Designing a minibinder against a Micropruina DUF1877 protein

How does a small protein grip a surface that is part charge and part grease? Our target, a DUF1877 family protein from Micropruina, presents loops rich in aspartate and glutamate alongside a helix bearing methionines and phenylalanine. Covering nonpolar side chains pays, but every polar group stripped of water needs a new partner.

Here is the target: MSFAVHFISAETAAAPHPLGDPVADLPDDEGDEDVEELTADEIAAWDGLHPRLVELLPAGAHDVSATPFARQLVHESTGMMVTWAHDDYEASVPFWSENATAELFDTLAAVTEAIEAATGRVGVDEISEARFLDHREQVQDTFAMMAAGFEQAMERQTVLGWLRSKFKR

And here is our starting binder, with 74 residues and three helices: MKLKEALRIVYKIYKKFGEFKSIEEFNKELSKVYDKYLKEEKNPYLKAKFLKNANMIGTIEMHEYFLSELEKKQ

Modelled complex:
């Protein structure tokens, strides 16, 4: 599970629910024939952006993939990812406690700035449901809380699961 | 399995997060839906849409869950 920044139009970003509902807002009929390949303009934008993204990434190995439908860049040690599908661009970071650092969030902000500049879109994150660059500190604090909450819930769930198993006997 | 059907199952699993015996049991249930949808669906666009929207459900629901847990500690 990853924290994500979605790149949407300025008009959509200003709306009351800029990211919508991930289930209810999907079309009821997603036919196989509605598949959208990347346009030539989207491929050109990625090709111009990709080297800059690699320069912005932290040190270490990264992986790049490409299909007619998407481009993807992954920084292997942090799991930071940029995904580039038709009309659907995203930057993300896994909810790992090791990722709850100012350094990684500075990188995510720089990546977000680069994508905003390349697309004219606004990077809206899933936590604030508003422009990520305007809410960075609050979002970073919430990310840290959620990452710690996953670790704490794992420890609590393990103890509770053990107790429940013991009483089922 | 259709995209919306799979995502509704993901939503229900996240809504029950606090009811699972362990994080391992939660992950096991979530993986069943992921594995089933991604194995059966051959359209890479729909697979990508499933992954994106399933992750968004998770972020929204877990954010609400952990906020609720913090309020209980007050």
């Amino acid at each position: 599970m990853s924290f994500a920044v979605h790149f949407i139009s300025a008009e959509t970003a200003a709306a009351p629910h800029p990211l919508g509902d991930p289930v209810a807002d999907l079309p009821d009929d997603e036919g196989d024939e509605d598949v959208e390949e990347l346009t030539a303009d989207e491929i050109a934008a990625w090709d111009g952006l990709h080297p800059r993204l690699v320069e912005l990434l932290p040190a270490g190995a990264h992986d790049v993939s490409a299909t007619p439908f998407a481009r993807q860049l992954v920084h292997e040690s942090t799991g930071m990812m940029v995904t580039w599908a038709h009309d659907d661009y995203e930057a993300s970071v896994p909810f790992w406690s090791e990722n709850a650092t100012a350094e990684l969030f500075d990188t995510l902000a720089a990546v977000t700035e680069a994508i905003e500049a390349a697309t004219g879109r606004v990077g809206v994150d899933e936590i604030s449901e508003a422009r990520f660059l305007d809410h960075r500190e609050q979002v970073q604090d919430t990310f840290a809380m959620m990452a710690a909450g996953f670790e704490q819930a794992m420890e609590r769930q393990t103890v509770l699961g053990w107790l429940r198993s013991k009483f089922k006997r | 399995m259709k995209l919306k059907e799979a995502l509704r199952i993901v939503y229900k699993i996240y809504k029950k997060f606090g009811e699972f015996k362990s994080i391992e049991e939660f992950n096991k249930e979530l993986s069943k839906v992921y594995d089933k949808y991604l194995k059966e669906e051959k359209n890479p666009y729909l697979k990508a849409k499933f992954l994106k929207n399933a992750n968004m459900i998770g972020t929204i629901e877990m954010h609400e869950y952990f906020l609720s847990e913090l309020e209980k500690k007050q």

All structures and binding outcomes here are computed predictions, with no assay behind them. We build each variant on the best design so far, the reference, and compare the two.

We begin with N55H/F66V, in the binder's third helix. N55 hydrogen-bonds to the backbone of target S2, while F66 lies against target M145, M146, G149 and F150. This variant is predicted to bind far less avidly than the reference. No reliable binding arrangement emerges, and we cannot divide the blame between the mutations.

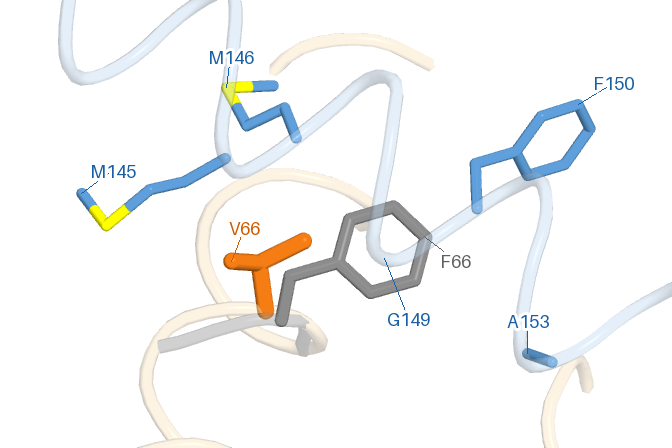
F66V is shown near target M145, M146, G149 and F150, with the old side chain gray, the new one orange and target residues blue. Each close-up shows one of several predicted models, with close polar atoms joined by dashes; the text follows the consensus of the predictions, so the two can differ.

E69W replaces a third-helix glutamate that has no lasting target contact. Following this mutation, the target is expected to be bound far worse. The tryptophan finds no steady partner either, while binder K52 and M56 lose contact with target H6, and M56 trades target E126 for L19. The damage may therefore be indirect.

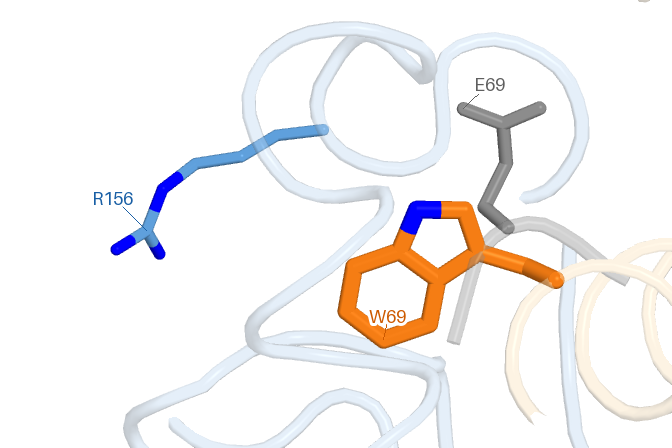
E69W is shown with target R156.

N55R changes only the asparagine that bonds to the backbone of target S2. If it is introduced, the computed verdict is impaired binding. Arginine forms salt bridges with target E90 and E126, but these apparently do not repay the lost hydrogen bond.

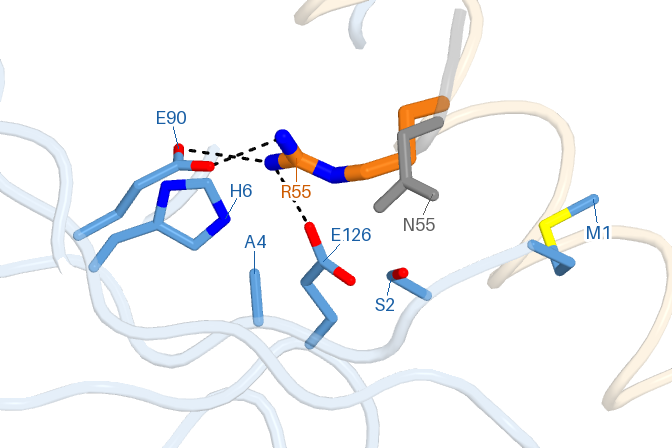
N55R is shown with target S2, E90 and E126.

Next door, M56R replaces a methionine resting against target H6, P22 and E126. In the predictions it appears to boost binding, and it becomes the reference. The arginine hydrogen-bonds to the backbone of target L19 and G20 while lying against L19, P22 and E126. Its long stem probably stands in for methionine, while its tip satisfies the loop's carbonyls.

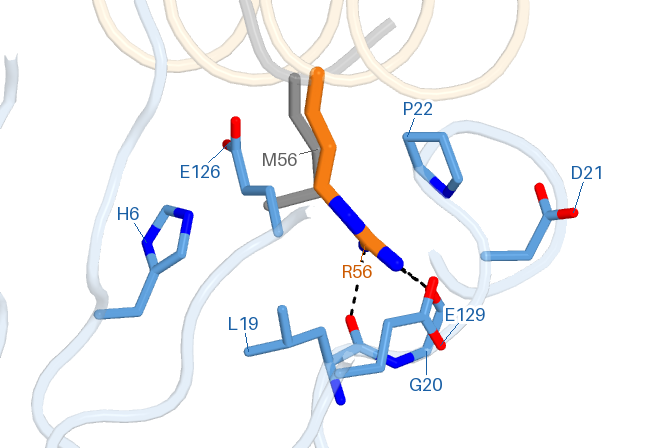
M56R is shown with target L19, G20, P22 and E126.

Further along that helix, L67K replaces a leucine touching target M145. The modelled variant should bind about as avidly as the reference, so we keep leucine. Lysine only grazes M145, suggesting that this contact contributes little.

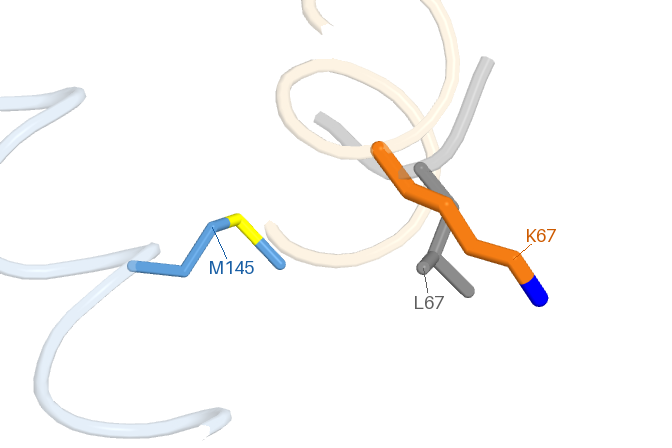
L67K is shown with target M145.

L46K alters a leucine early in the third helix, without a steady partner in the current reference. We expect the target to be bound about as well as before, and leucine stays. Lysine hydrogen-bonds to the backbone of target G31, perhaps merely replacing bonds to water.

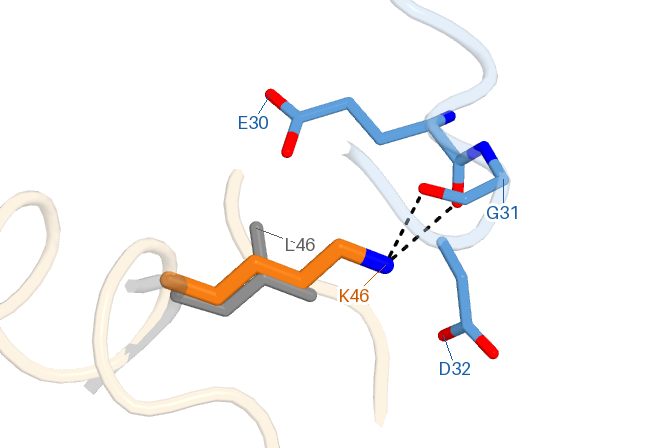
L46K is shown with target E30, G31 and D32.

Now consider I23K/G58H. In the second helix, I23 touches target M154, and in the third, G58 brushes target M1. The predicted verdict for the pair is a large impairment. K23 scarcely reaches target F150 and E151, H58 presses against target M1 and F95, and the binder shifts position. Lost nonpolar packing, added bulk or both could be responsible.

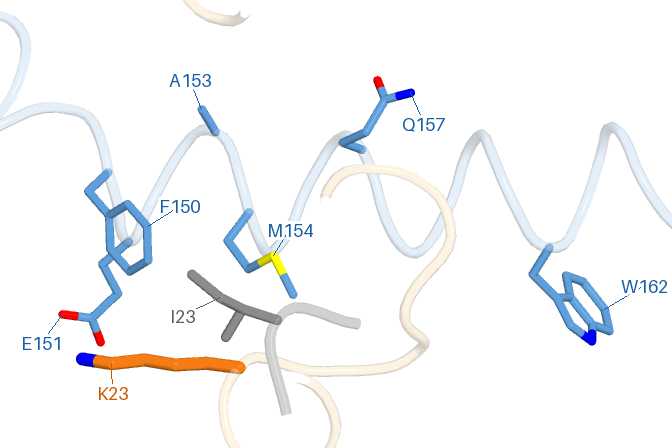
I23K is shown with target F150, E151 and M154.

S22A trims a binder loop serine that makes no persistent contact in the reference. Computationally it appears about neutral, and it is not kept. Alanine has no steady partner either, so the hydroxyl seems dispensable.

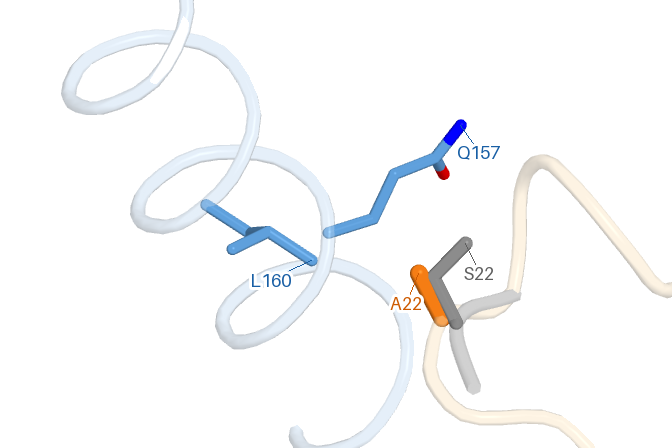
S22A is shown with target Q157 and L160.

K52H replaces a third-helix lysine that forms a salt bridge with target D88. This binder is predicted to hold the target less avidly than the reference. Histidine hydrogen-bonds to target E90 instead. Shorter and mostly uncharged, it is probably a poor substitute beside these acidic strands.

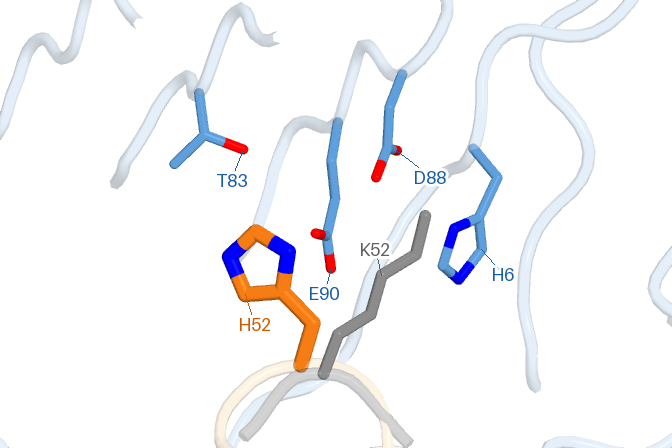
K52H is shown with target H6, D88 and E90.

In the first helix, L7Q changes a leucine that lightly brushes target P22, V23 and L26. After this mutation, the target is predicted to be bound far worse. Glutamine settles against target L26, but binder L3 loses its contact with that residue, and binder K4 loses its hydrogen bond to the L26 backbone. A polar amide seems to unsettle this nonpolar cluster.

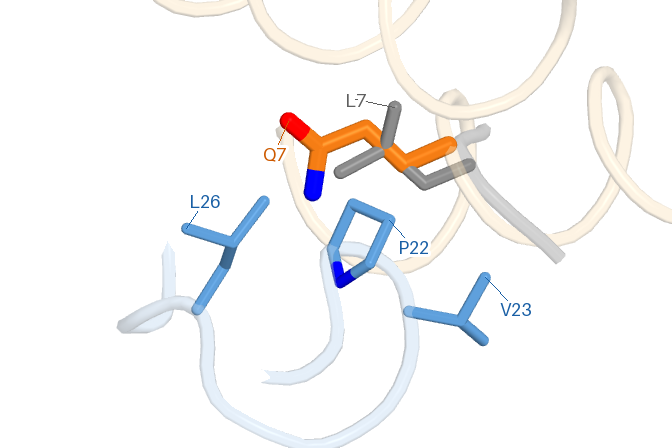
L7Q is shown with target P22, V23 and L26.

S22V puts a branched side chain in place of the unpartnered loop serine. The computed verdict is essentially no change, and the reference stands. Valine just skims target Q157, which, together with the alanine result, suggests a tolerant position.

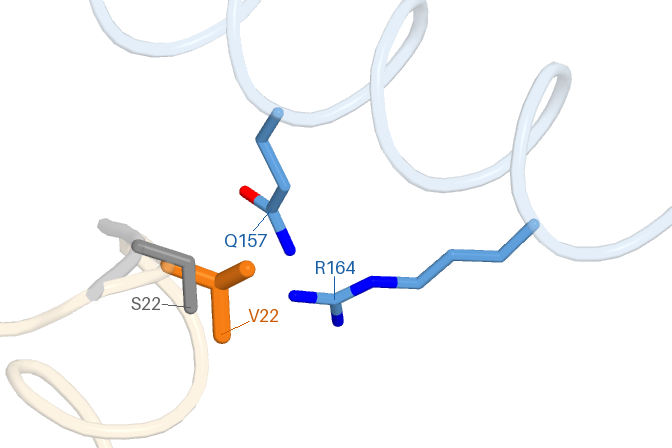
S22V is shown with target Q157 and R164.

Y11R replaces a first-helix tyrosine with no stable hold on the target. It appears to strengthen predicted binding, and it joins M56R in the reference. Arginine forms a salt bridge with target D21 and leans on target V23, which binder L7 now also contacts more fully. The likely advantage is that one side chain matches both the charge and the grease of this loop.

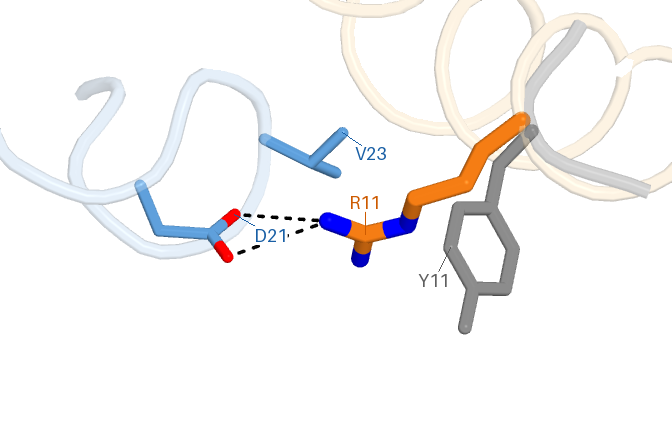
Y11R is shown with target D21 and V23.

On this new background we meet N55R again, with the asparagine still bonded to the backbone of target S2. The variant is expected to bind less avidly than the reference. Arginine touches S2 and again pairs with target E90 and E126, but the backbone hydrogen bond is gone. That short, directional bond seems to matter more here than complementary charge.

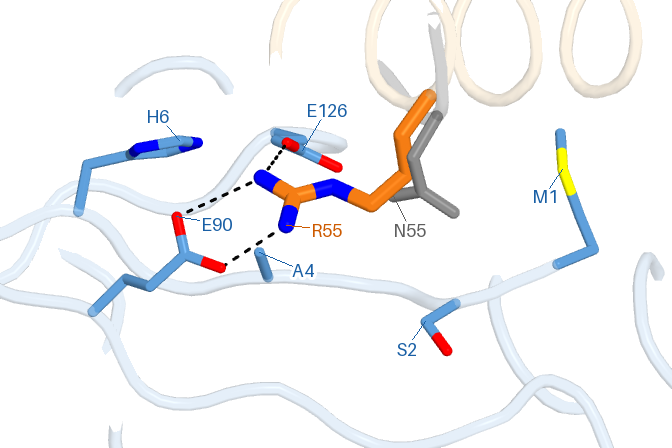
N55R is shown among target S2, H6, E90 and E126.

F66I changes the ring that spans target M145, M146, G149 and F150. With this mutation, the modelled target is bound far worse. Isoleucine retains G149 and F150 but loses both methionines. Being hydrophobic is apparently not enough, and the patch seems to need the ring's reach. This fits the earlier variant containing F66V, though it does not clear N55H.

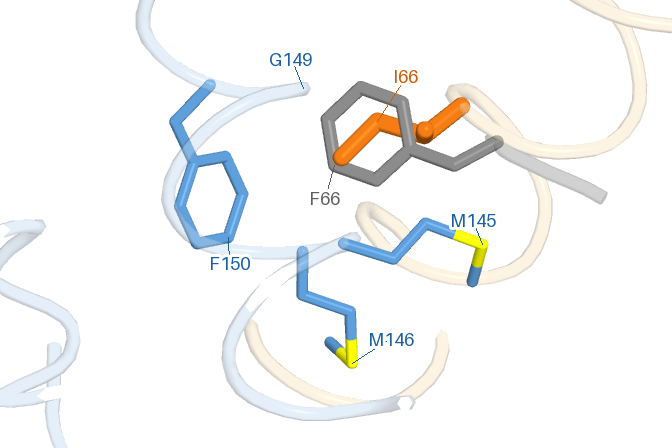
F66I is shown with target M145, M146, G149 and F150.

G58Y/H63M alters two third-helix residues, the glycine grazing target M1 and a histidine lying against target T142 and M146. If both mutations are introduced, the prediction is impairment. Y58 contacts target M1 and F95, and M63 adds target I127 to the histidine's partners. Elsewhere, binder L7, N53 and M62 lose their packing against target V23, L26 and F150, respectively. Bulk at position 58 may disturb the fit, but neither variant that enlarges it does so in isolation.

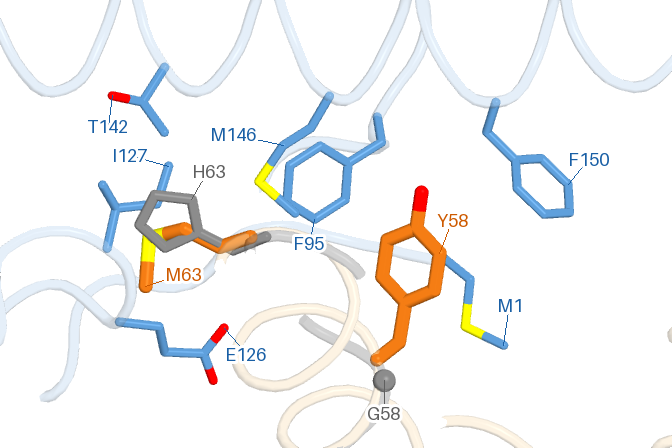
G58Y and H63M are shown with target M1, F95, I127, T142 and M146.

K28E/Y45T reverses a second-helix charge that has no steady target partner and replaces a third-helix tyrosine resting on target V35. In the calculations the pair appears to boost binding, and it enters the reference. T45 nestles against target E36 and hydrogen-bonds to its backbone, while E28 remains unpartnered. The new bond is a plausible explanation, although the charge reversal could also contribute.

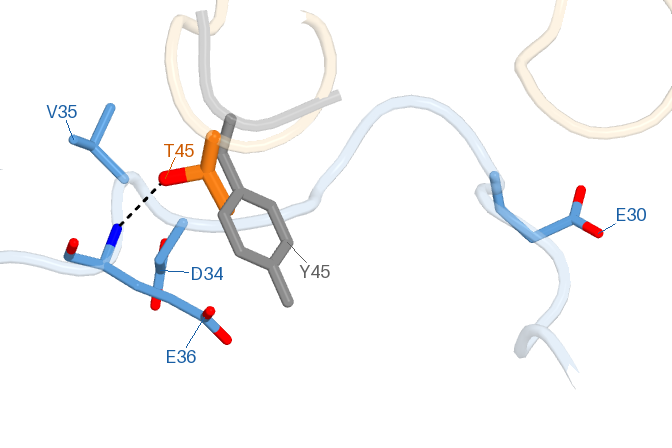
Y45T is shown with target V35 and E36.

Our best design thus carries Y11R/K28E/Y45T/M56R. It is predicted to bind far better than the starting design, and its interface is modelled with confidence.

Here is its sequence: MKLKEALRIVRKIYKKFGEFKSIEEFNEELSKVYDKYLKEEKNPTLKAKFLKNANRIGTIEMHEYFLSELEKKQ

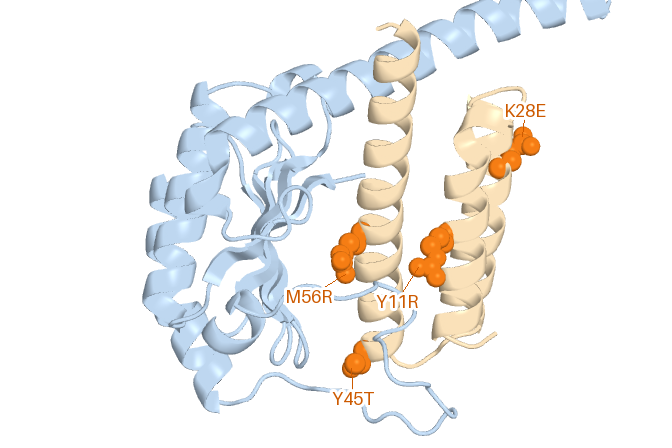
The whole final complex is shown with the target pale blue, the binder pale orange and the Y11R/K28E/Y45T/M56R side chains as orange spheres.

So what does this target want? The predictions favor a broad aromatic side chain at binder position 66, covering the target helix from M145 to F150, and a nonpolar leucine at 7, beside target V23. They favor long, positive side chains at particular places: arginine at 11 for target D21, lysine at 52 for target D88, and arginine at 56 for the backbone of target L19 and G20. They also favor short polar residues that bond to the target backbone, namely asparagine at 55 and possibly threonine at 45, seen only together with K28E.

Binder positions 22, 46 and 67 appear to tolerate the substitutions tried. The predictions argue against shrinking F66, making L7 polar, placing tryptophan at 69 and, less certainly, enlarging G58. And however acidic this target looks, they argue against trading the backbone hydrogen bond of N55 for salt bridges.